# Side-chain swaps in a minibinder against a gecko snaclec

The target is a snaclec rhodocetin subunit alpha-like protein from Gekkota.

Target sequence: MATHLTGLLTIALLIRGSVIAGSEESLQRVKRDDDSDERSSSGSTCPCTQGCCDEGWIQYKDACYLPELQQKRSWSNAEEYCVEREAHLASVHSHEEDNFILHLMGNVKLRPYWLGAKRIRQGQERHWMWADESPYHYERVPNFFHPGENKNNLVAGRLNDQGIILWNYEDGSVAHLFICKYSLAP

Starting binder: QKLTAKEIKEVFAEFIKKGLMTPEQAEAIFKYLKDNAEGADDDDDDDWELENPTAEQLREYLKKILQ

This is the structural model for those sequences.
């Protein structure tokens, strides 16, 4: 009668109902039900010279992403969720990555999601960093905005139906959807 | 240095005329800027300002996000 203890069901539901039962974690390649058939004889969906993403994760270039489209969490709880899966809330390093993440998050306007940015105090200054400790260079918030004292994290979202992405400061205690990321090892 | 809502609208009109921005984008970006302006009142679209940016800094920002 323990059929209701199936582990990480959210991933299975998002990925064509594939259920990871038992220890199938060694199977790293993820089949996409969408368009997985257009290259049926090619065999591989990813050139795995450096490993493939875990089952349920979506690869983009040299990183793996897991969107959470159901359960909103505070920034710290969302980061904890990602860390438990050996990942972090997603860093963003280019316009192209920003757009990819936006599309993963459902392409729905006015639904913000957490990014992995946090503002920390260092001496008498505050500065932004990514939770995954990758370099913080790409940013979309105007340099002439000033965050309030309690807004130490960033959300991203769609401005309108046209796909313009904006970032904004947000209090980390607010619950939002989010996305986890880890890099494939060199 | 301050950039008034009227000056912001003038920059937006320039971008719309050049085909770099649609009126719908302009409306949404205007609200985003207003919501982040210190002391802005939701009921007053014309009596607010951004601290610190010049019009040229706003243009550079718009080019970045509208690419």
């Amino acid at each position: 009668m323990a059929t209701h203890l199936t582990g990480l069901l959210t991933i299975a539901l998002l990925i064509r109902g594939s259920v990871i039962a038992g220890s199938e974690e060694s199977l790293q390649r993820v089949k996409r039900d969408d368009d997985s058939d257009e290259r049926s004889s090619s065999g591989s969906t990813c050139p795995c010279t450096q490993g493939c993403c875990d089952e349920g994760w979506i690869q983009y270039k040299d990183a793996c992403y897991l969107p959470e489209l159901q359960q909103k969490r505070s920034w710290s709880n969302a980061e904890e969720y990602c860390v438990e899966r050996e990942a972090h809330l997603a860093s963003v390093h280019s316009h192209e990555e920003d757009n990819f993440i936006l599309h993963l998050m459902g392409n729905v306007k006015l639904r913000p999601y957490w990014l992995g940015a946090k503002r920390i105090r260092q001496g008498q200054e505050r500065h932004w960093m990514w939770a995954d400790e990758s370099p913080y260079h790409y940013e979309r918030v105007p340099n002439f905005f000033h965050p309030g004292e309690n807004k130490n994290n960033l959300v991203a979202g769609r401005l309108n139906d046209q796909g313009i992405i904006l970032w904004n400061y947000e209090d980390g205690s607010v619950a939002h959807l989010f996305i986890c990321k880890y890099s494939l090892a060199p | 240095q301050k950039l008034t809502a009227k000056e912001i609208k003038e920059v937006f009109a320039e971008f719309i005329k050049k085909g770099l921005m649609t009126p719908e984008q302009a409306e949404a970006i205007f609200k985003y800027l207003k919501d982040n302006a210190e002391g802005a009142d939701d009921d007053d679209d014309d009596d607010w300002e951004l601290e610190n940016p010049t019009a040229e800094q706003l243009r550079e920002y718009l080019k970045k996000i509208l690419q």

All structures and binding effects described here are inferred by computation, and none has been measured.

## Q25E

Q25E is predicted to destabilize the complex severely. In the starting design, Gln25 of binder helix 2 rests against target Ile164, whereas the mutant cannot be placed reliably on the target. Glutamate has nearly the same shape, so the likely problem is a negative charge beside a hydrophobic side chain. The starting design remains the parent, the best design so far and the basis for the next swap.

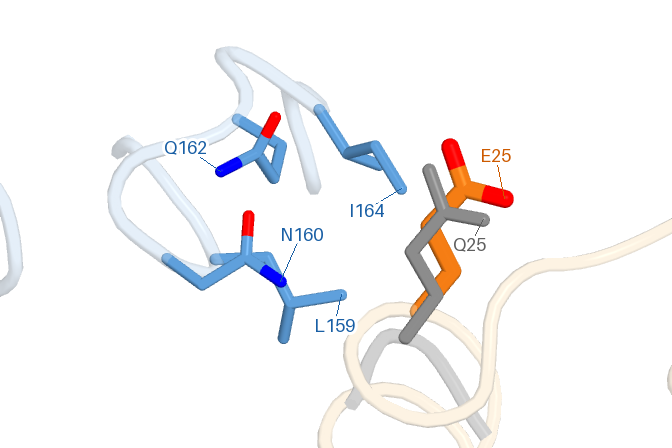
Q25E laid onto the parent's pose near target Leu159, Asn160, Gln162 and Ile164, with the old side chain gray, the new one orange and target residues blue. In every panel, a dashed line is a polar contact in that particular model; a bond that most other predictions lack is treated as absent in the text.

## Q57N

Q57N leaves the ranking essentially unchanged. Gln57, in binder helix 3, only grazes target Phe144. The shorter asparagine sits more fully against the ring, but with no evident benefit, and the parent keeps glutamine.

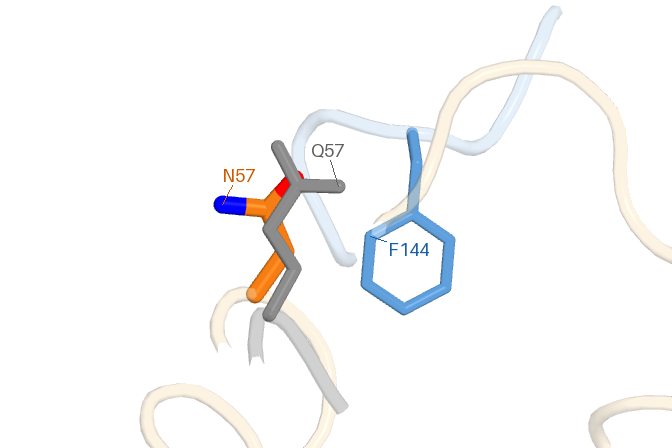
Q57N beside target Phe144.

## N36Q

The predicted effect of N36Q is negative. Both amides lie against target Phe145 from binder helix 2, but in the mutant, binder Leu50 loses contact with target Phe144. The extra methylene may shift how the binder sits on these adjacent rings. Asn36 is retained.

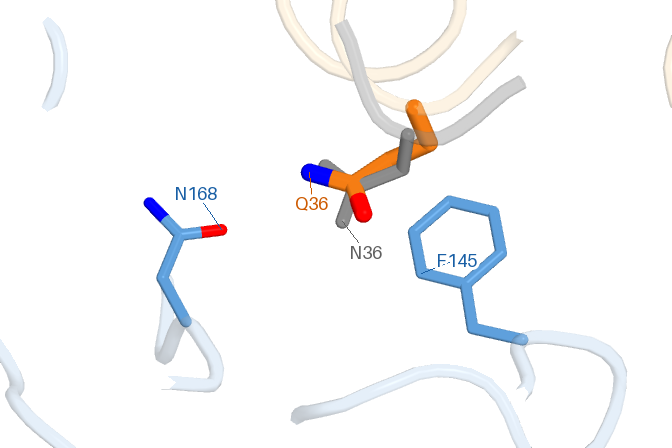
N36Q with target Phe145 and Asn168.

## L33Q

With L33Q, the modelled interface deteriorates sharply. Leu33 of binder helix 2 makes a hydrophobic contact with target Phe145, and glutamine yields no dependable binding arrangement. A polar amide probably loses favorable contact with water here without gaining a hydrogen-bond partner. The swap is discarded.

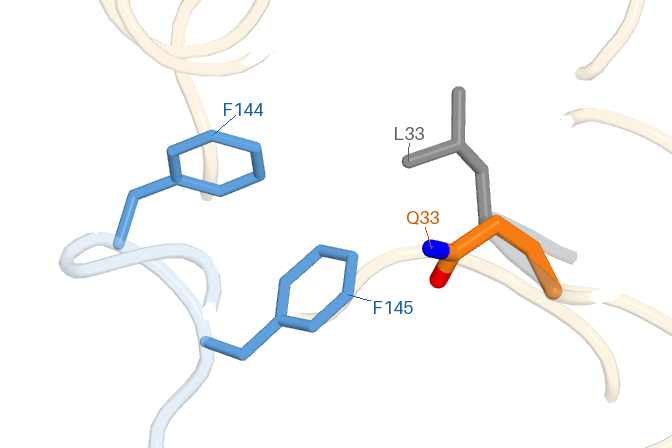
L33Q near target Phe144 and Phe145.

## Y61W

The Y61W mutant is predicted to bind better. Tyr61, in binder helix 3, lies against target Pro142 and Phe144, and tryptophan keeps both while also reaching target Leu166. Elsewhere, binder Tyr32 gains contact with target Leu159, and binder Lys64 loses its hydrogen bond to the backbone of target Glu139. The broader indole ring appears to cover enough hydrophobic surface to outweigh that loss. This mutant becomes the parent.

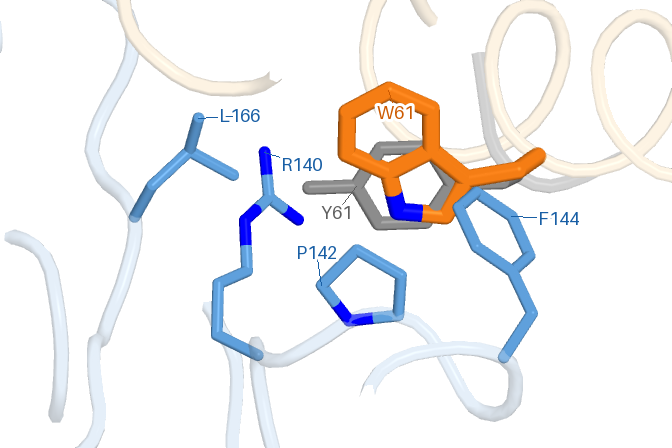
Y61W with target Arg140, Pro142, Phe144 and Leu166.

## I29F

I29F ranks far worse than the new parent. Ile29 of binder helix 2 touches target Ile164 in the parent, but with phenylalanine the binder's placement becomes uncertain. Since both side chains are hydrophobic, the rigid, bulkier ring is probably too large for the space. Ile29 stays.

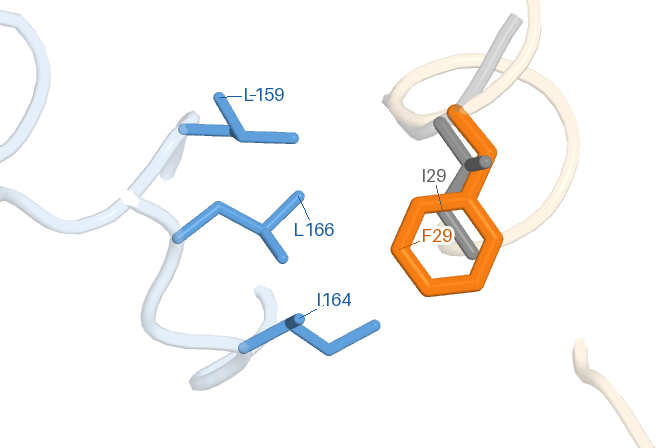
I29F laid onto the parent's pose among target Leu159, Ile164 and Leu166.

## T22L

T22L has no appreciable predicted effect. Thr22, in a binder loop, has no persistent partner on the target, while leucine reaches target Gln162. Touching a polar side chain at the rim probably buries little hydrophobic surface. The parent is unchanged.

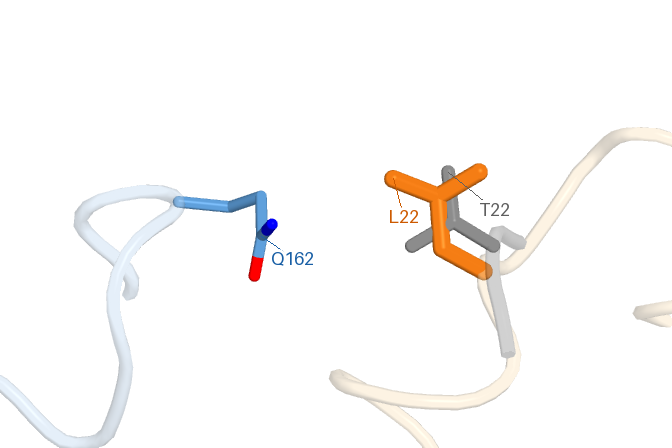
T22L beside target Gln162.

## W61I

W61I is predicted to destabilize the complex greatly. The parent's Trp61 spans target Pro142, Phe144 and Leu166, and isoleucine leaves the binder without a well-defined position. Tyrosine and tryptophan both support the modelled complex, which suggests that this site needs the reach and flat face of an aromatic ring as well as hydrophobicity. Trp61 is kept.

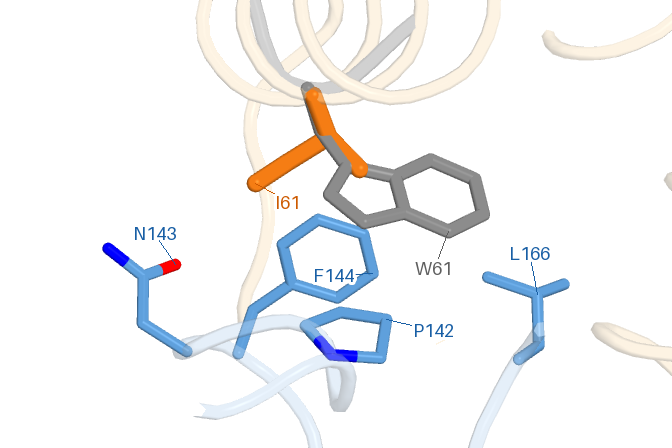
W61I laid onto the parent's pose near target Pro142, Asn143, Phe144 and Leu166.

## E51K

The E51K mutant ranks level with the parent. Glu51, in binder strand 2, makes no lasting target contact, and lysine merely brushes target Phe144. Indifference to a charge reversal suggests a side chain that mostly faces solvent. The swap is not adopted.

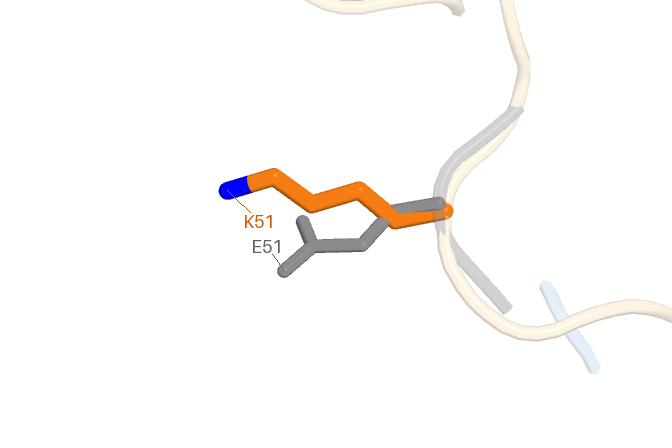
E51K with the parent laid onto the mutant's pose and no target residue near enough to draw.

## Q57M

For Q57M, the predicted effect is neutral. Methionine turns the glancing contact between binder Gln57 and target Phe144 into a fuller one, as asparagine does. Whether polar or hydrophobic, closer contact from this position apparently adds little, and Gln57 remains.

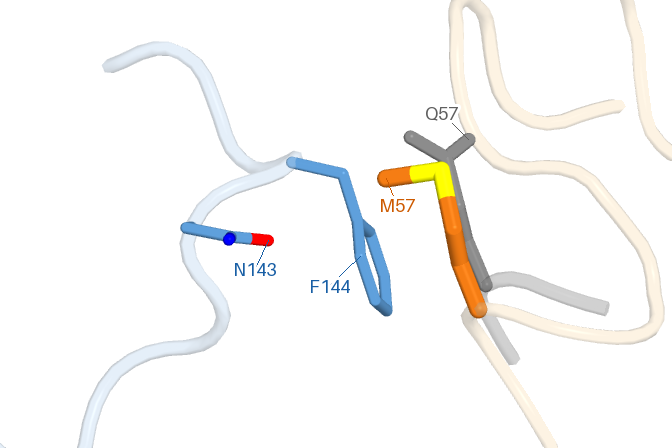
Q57M with target Asn143 and Phe144.

## I29L

I29L is predicted to bind about as well as the parent. Leucine preserves the contact of binder Ile29 with target Ile164 and adds target Leu159. Set beside the phenylalanine result, this suggests that the site tolerates different branching provided the size stays similar. The parent retains isoleucine.

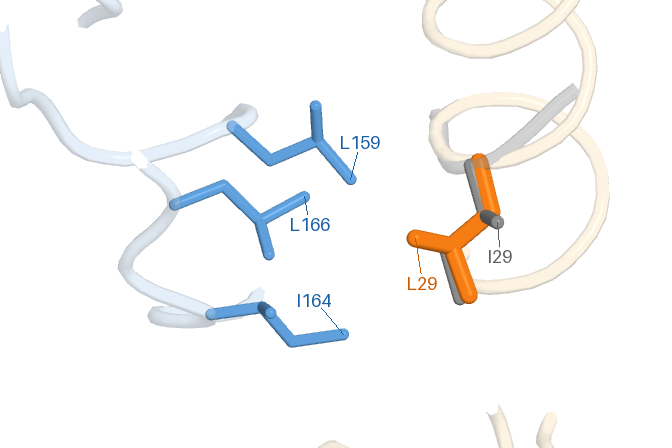
I29L among target Leu159, Ile164 and Leu166.

## A28L

A28L ranks worse. Ala28 of binder helix 2 sits against target Leu159, and leucine extends to target Asn160 as well. Binder Lys64 regains its hydrogen bond to the target Glu139 backbone, but binder Tyr32 loses target Leu159 and binder Trp61 loses target Leu166. The added bulk may prop the binder away from the target, undoing the hydrophobic contacts gained with Y61W. Ala28 stays.

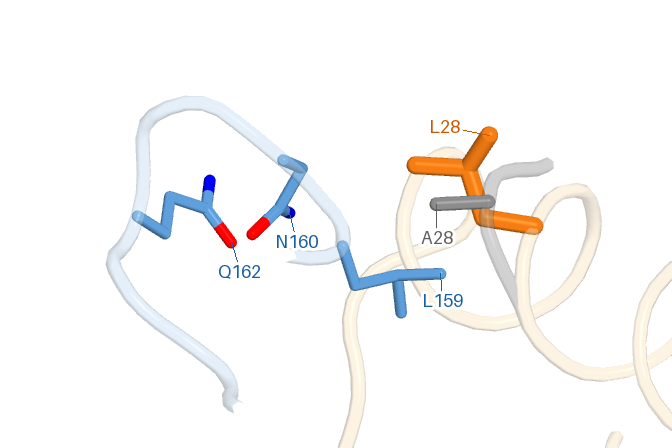
A28L with target Leu159, Asn160 and Gln162.

## P53A

The modelled interface improves with P53A. At this binder loop position, proline and alanine both touch target Phe144, so the differences lie elsewhere. Binder Leu33 and Gln57 now settle against that ring, and binder Trp61 forms a hydrogen bond to the backbone of target Arg140. The hydrogen bond from binder Asn52 to target His146 is lost. A smaller, less constrained residue may let the binder close more snugly around the ring. The swap joins Y61W in the parent.

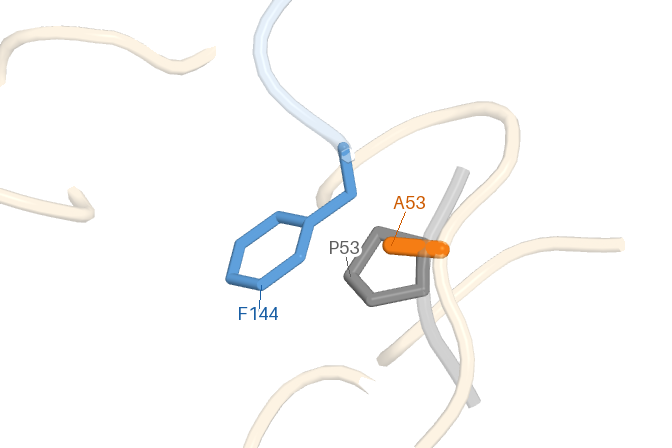
P53A beside target Phe144.

## D42T

D42T neither raises nor lowers the ranking appreciably. The position lies in an acidic binder loop, where neither aspartate nor threonine contacts the target consistently. This charge seems to matter little to the interface, and the swap is not carried forward.

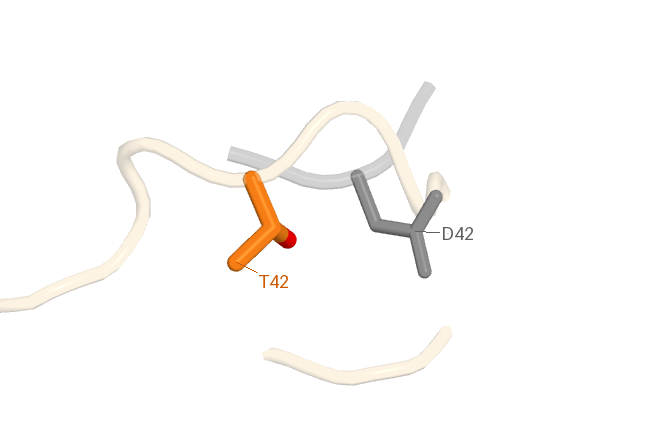
D42T, with no target residue close enough to be shown.

## L50F

L50F is predicted to stabilize the complex. Leu50 of binder strand 2 touches target Phe144, whereas phenylalanine engages both Phe144 and Phe145. Binder Leu3 also reaches target Phe144, although binder Trp61 no longer does. Binder Gln57 gains a hydrogen bond to target Asn143, and binder Ile65 meets target Ile164. A ring bridging the two target phenylalanines plausibly drives the gain, though the accompanying adjustments may contribute. This mutant becomes the parent.

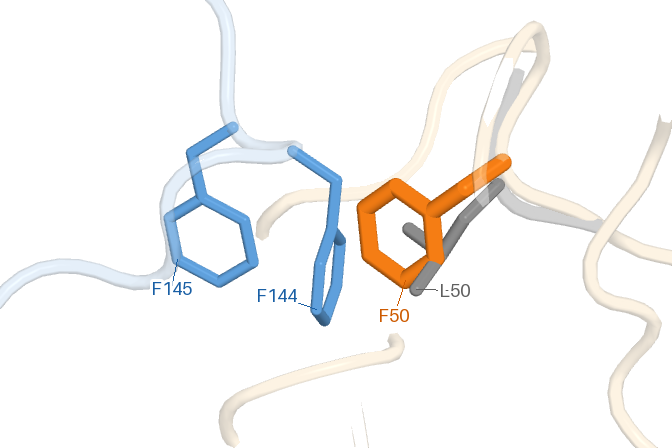
L50F with target Phe144 and Phe145, the earlier binder laid onto the mutant's pose.

## E27A

Predicted binding is much the same after E27A. Although position 27 belongs to binder helix 2, neither glutamate nor alanine has a stable target contact there, so the side chain probably points away from the binding face. The parent keeps Glu27.

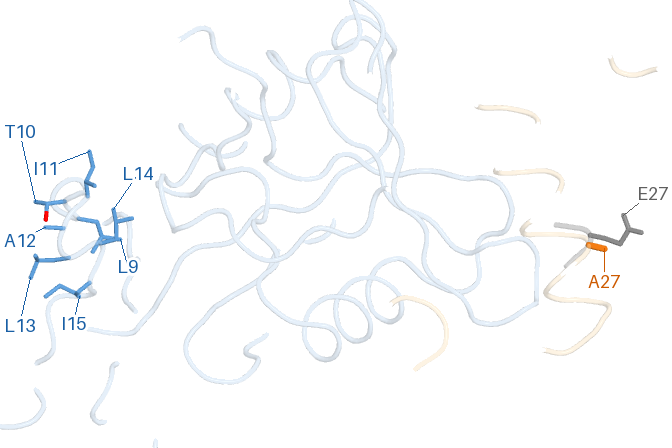
E27A with the target segment from Leu9 to Ile15.

## The final design

The best design overall is L50F+P53A+Y61W. It ranks far better than the starting binder, and its interface is predicted with confidence.

Final binder: QKLTAKEIKEVFAEFIKKGLMTPEQAEAIFKYLKDNAEGADDDDDDDWEFENATAEQLREWLKKILQ

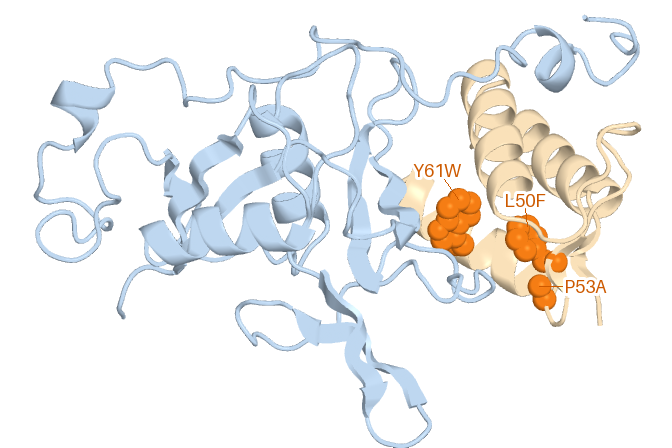
The final complex, with the target pale blue, the binder pale orange and the side chains that differ from the start as orange spheres.

## What this target wants from a binder

The predictions favor close hydrophobic cover of the target loop bearing Pro142, Phe144 and Phe145, together with nearby Leu159, Ile164 and Leu166. On the binder, they favor aromatic side chains at two positions: Phe50 across target Phe144 and Phe145, and Trp61 over target Pro142 and Leu166. Binder Tyr32, which is never varied, also lies centrally and hydrogen-bonds to the backbone of target Trp167.

Around these rings, the models prefer modest side chains on the binder: alanine at 28 and 53, isoleucine or leucine at 29, leucine at 33, asparagine at 36 and uncharged glutamine at 25. The swaps tried at binder positions 22, 27, 42, 51 and 57 make little difference, even when they add a contact.

The predictions argue against a negative charge at binder position 25, a polar amide at 33, extra bulk at 28, 29 or 36, and a smaller aliphatic replacement for the ring at 61. Overall, they favor a snug fit on the target's hydrophobic patch, even at the cost of a peripheral hydrogen bond.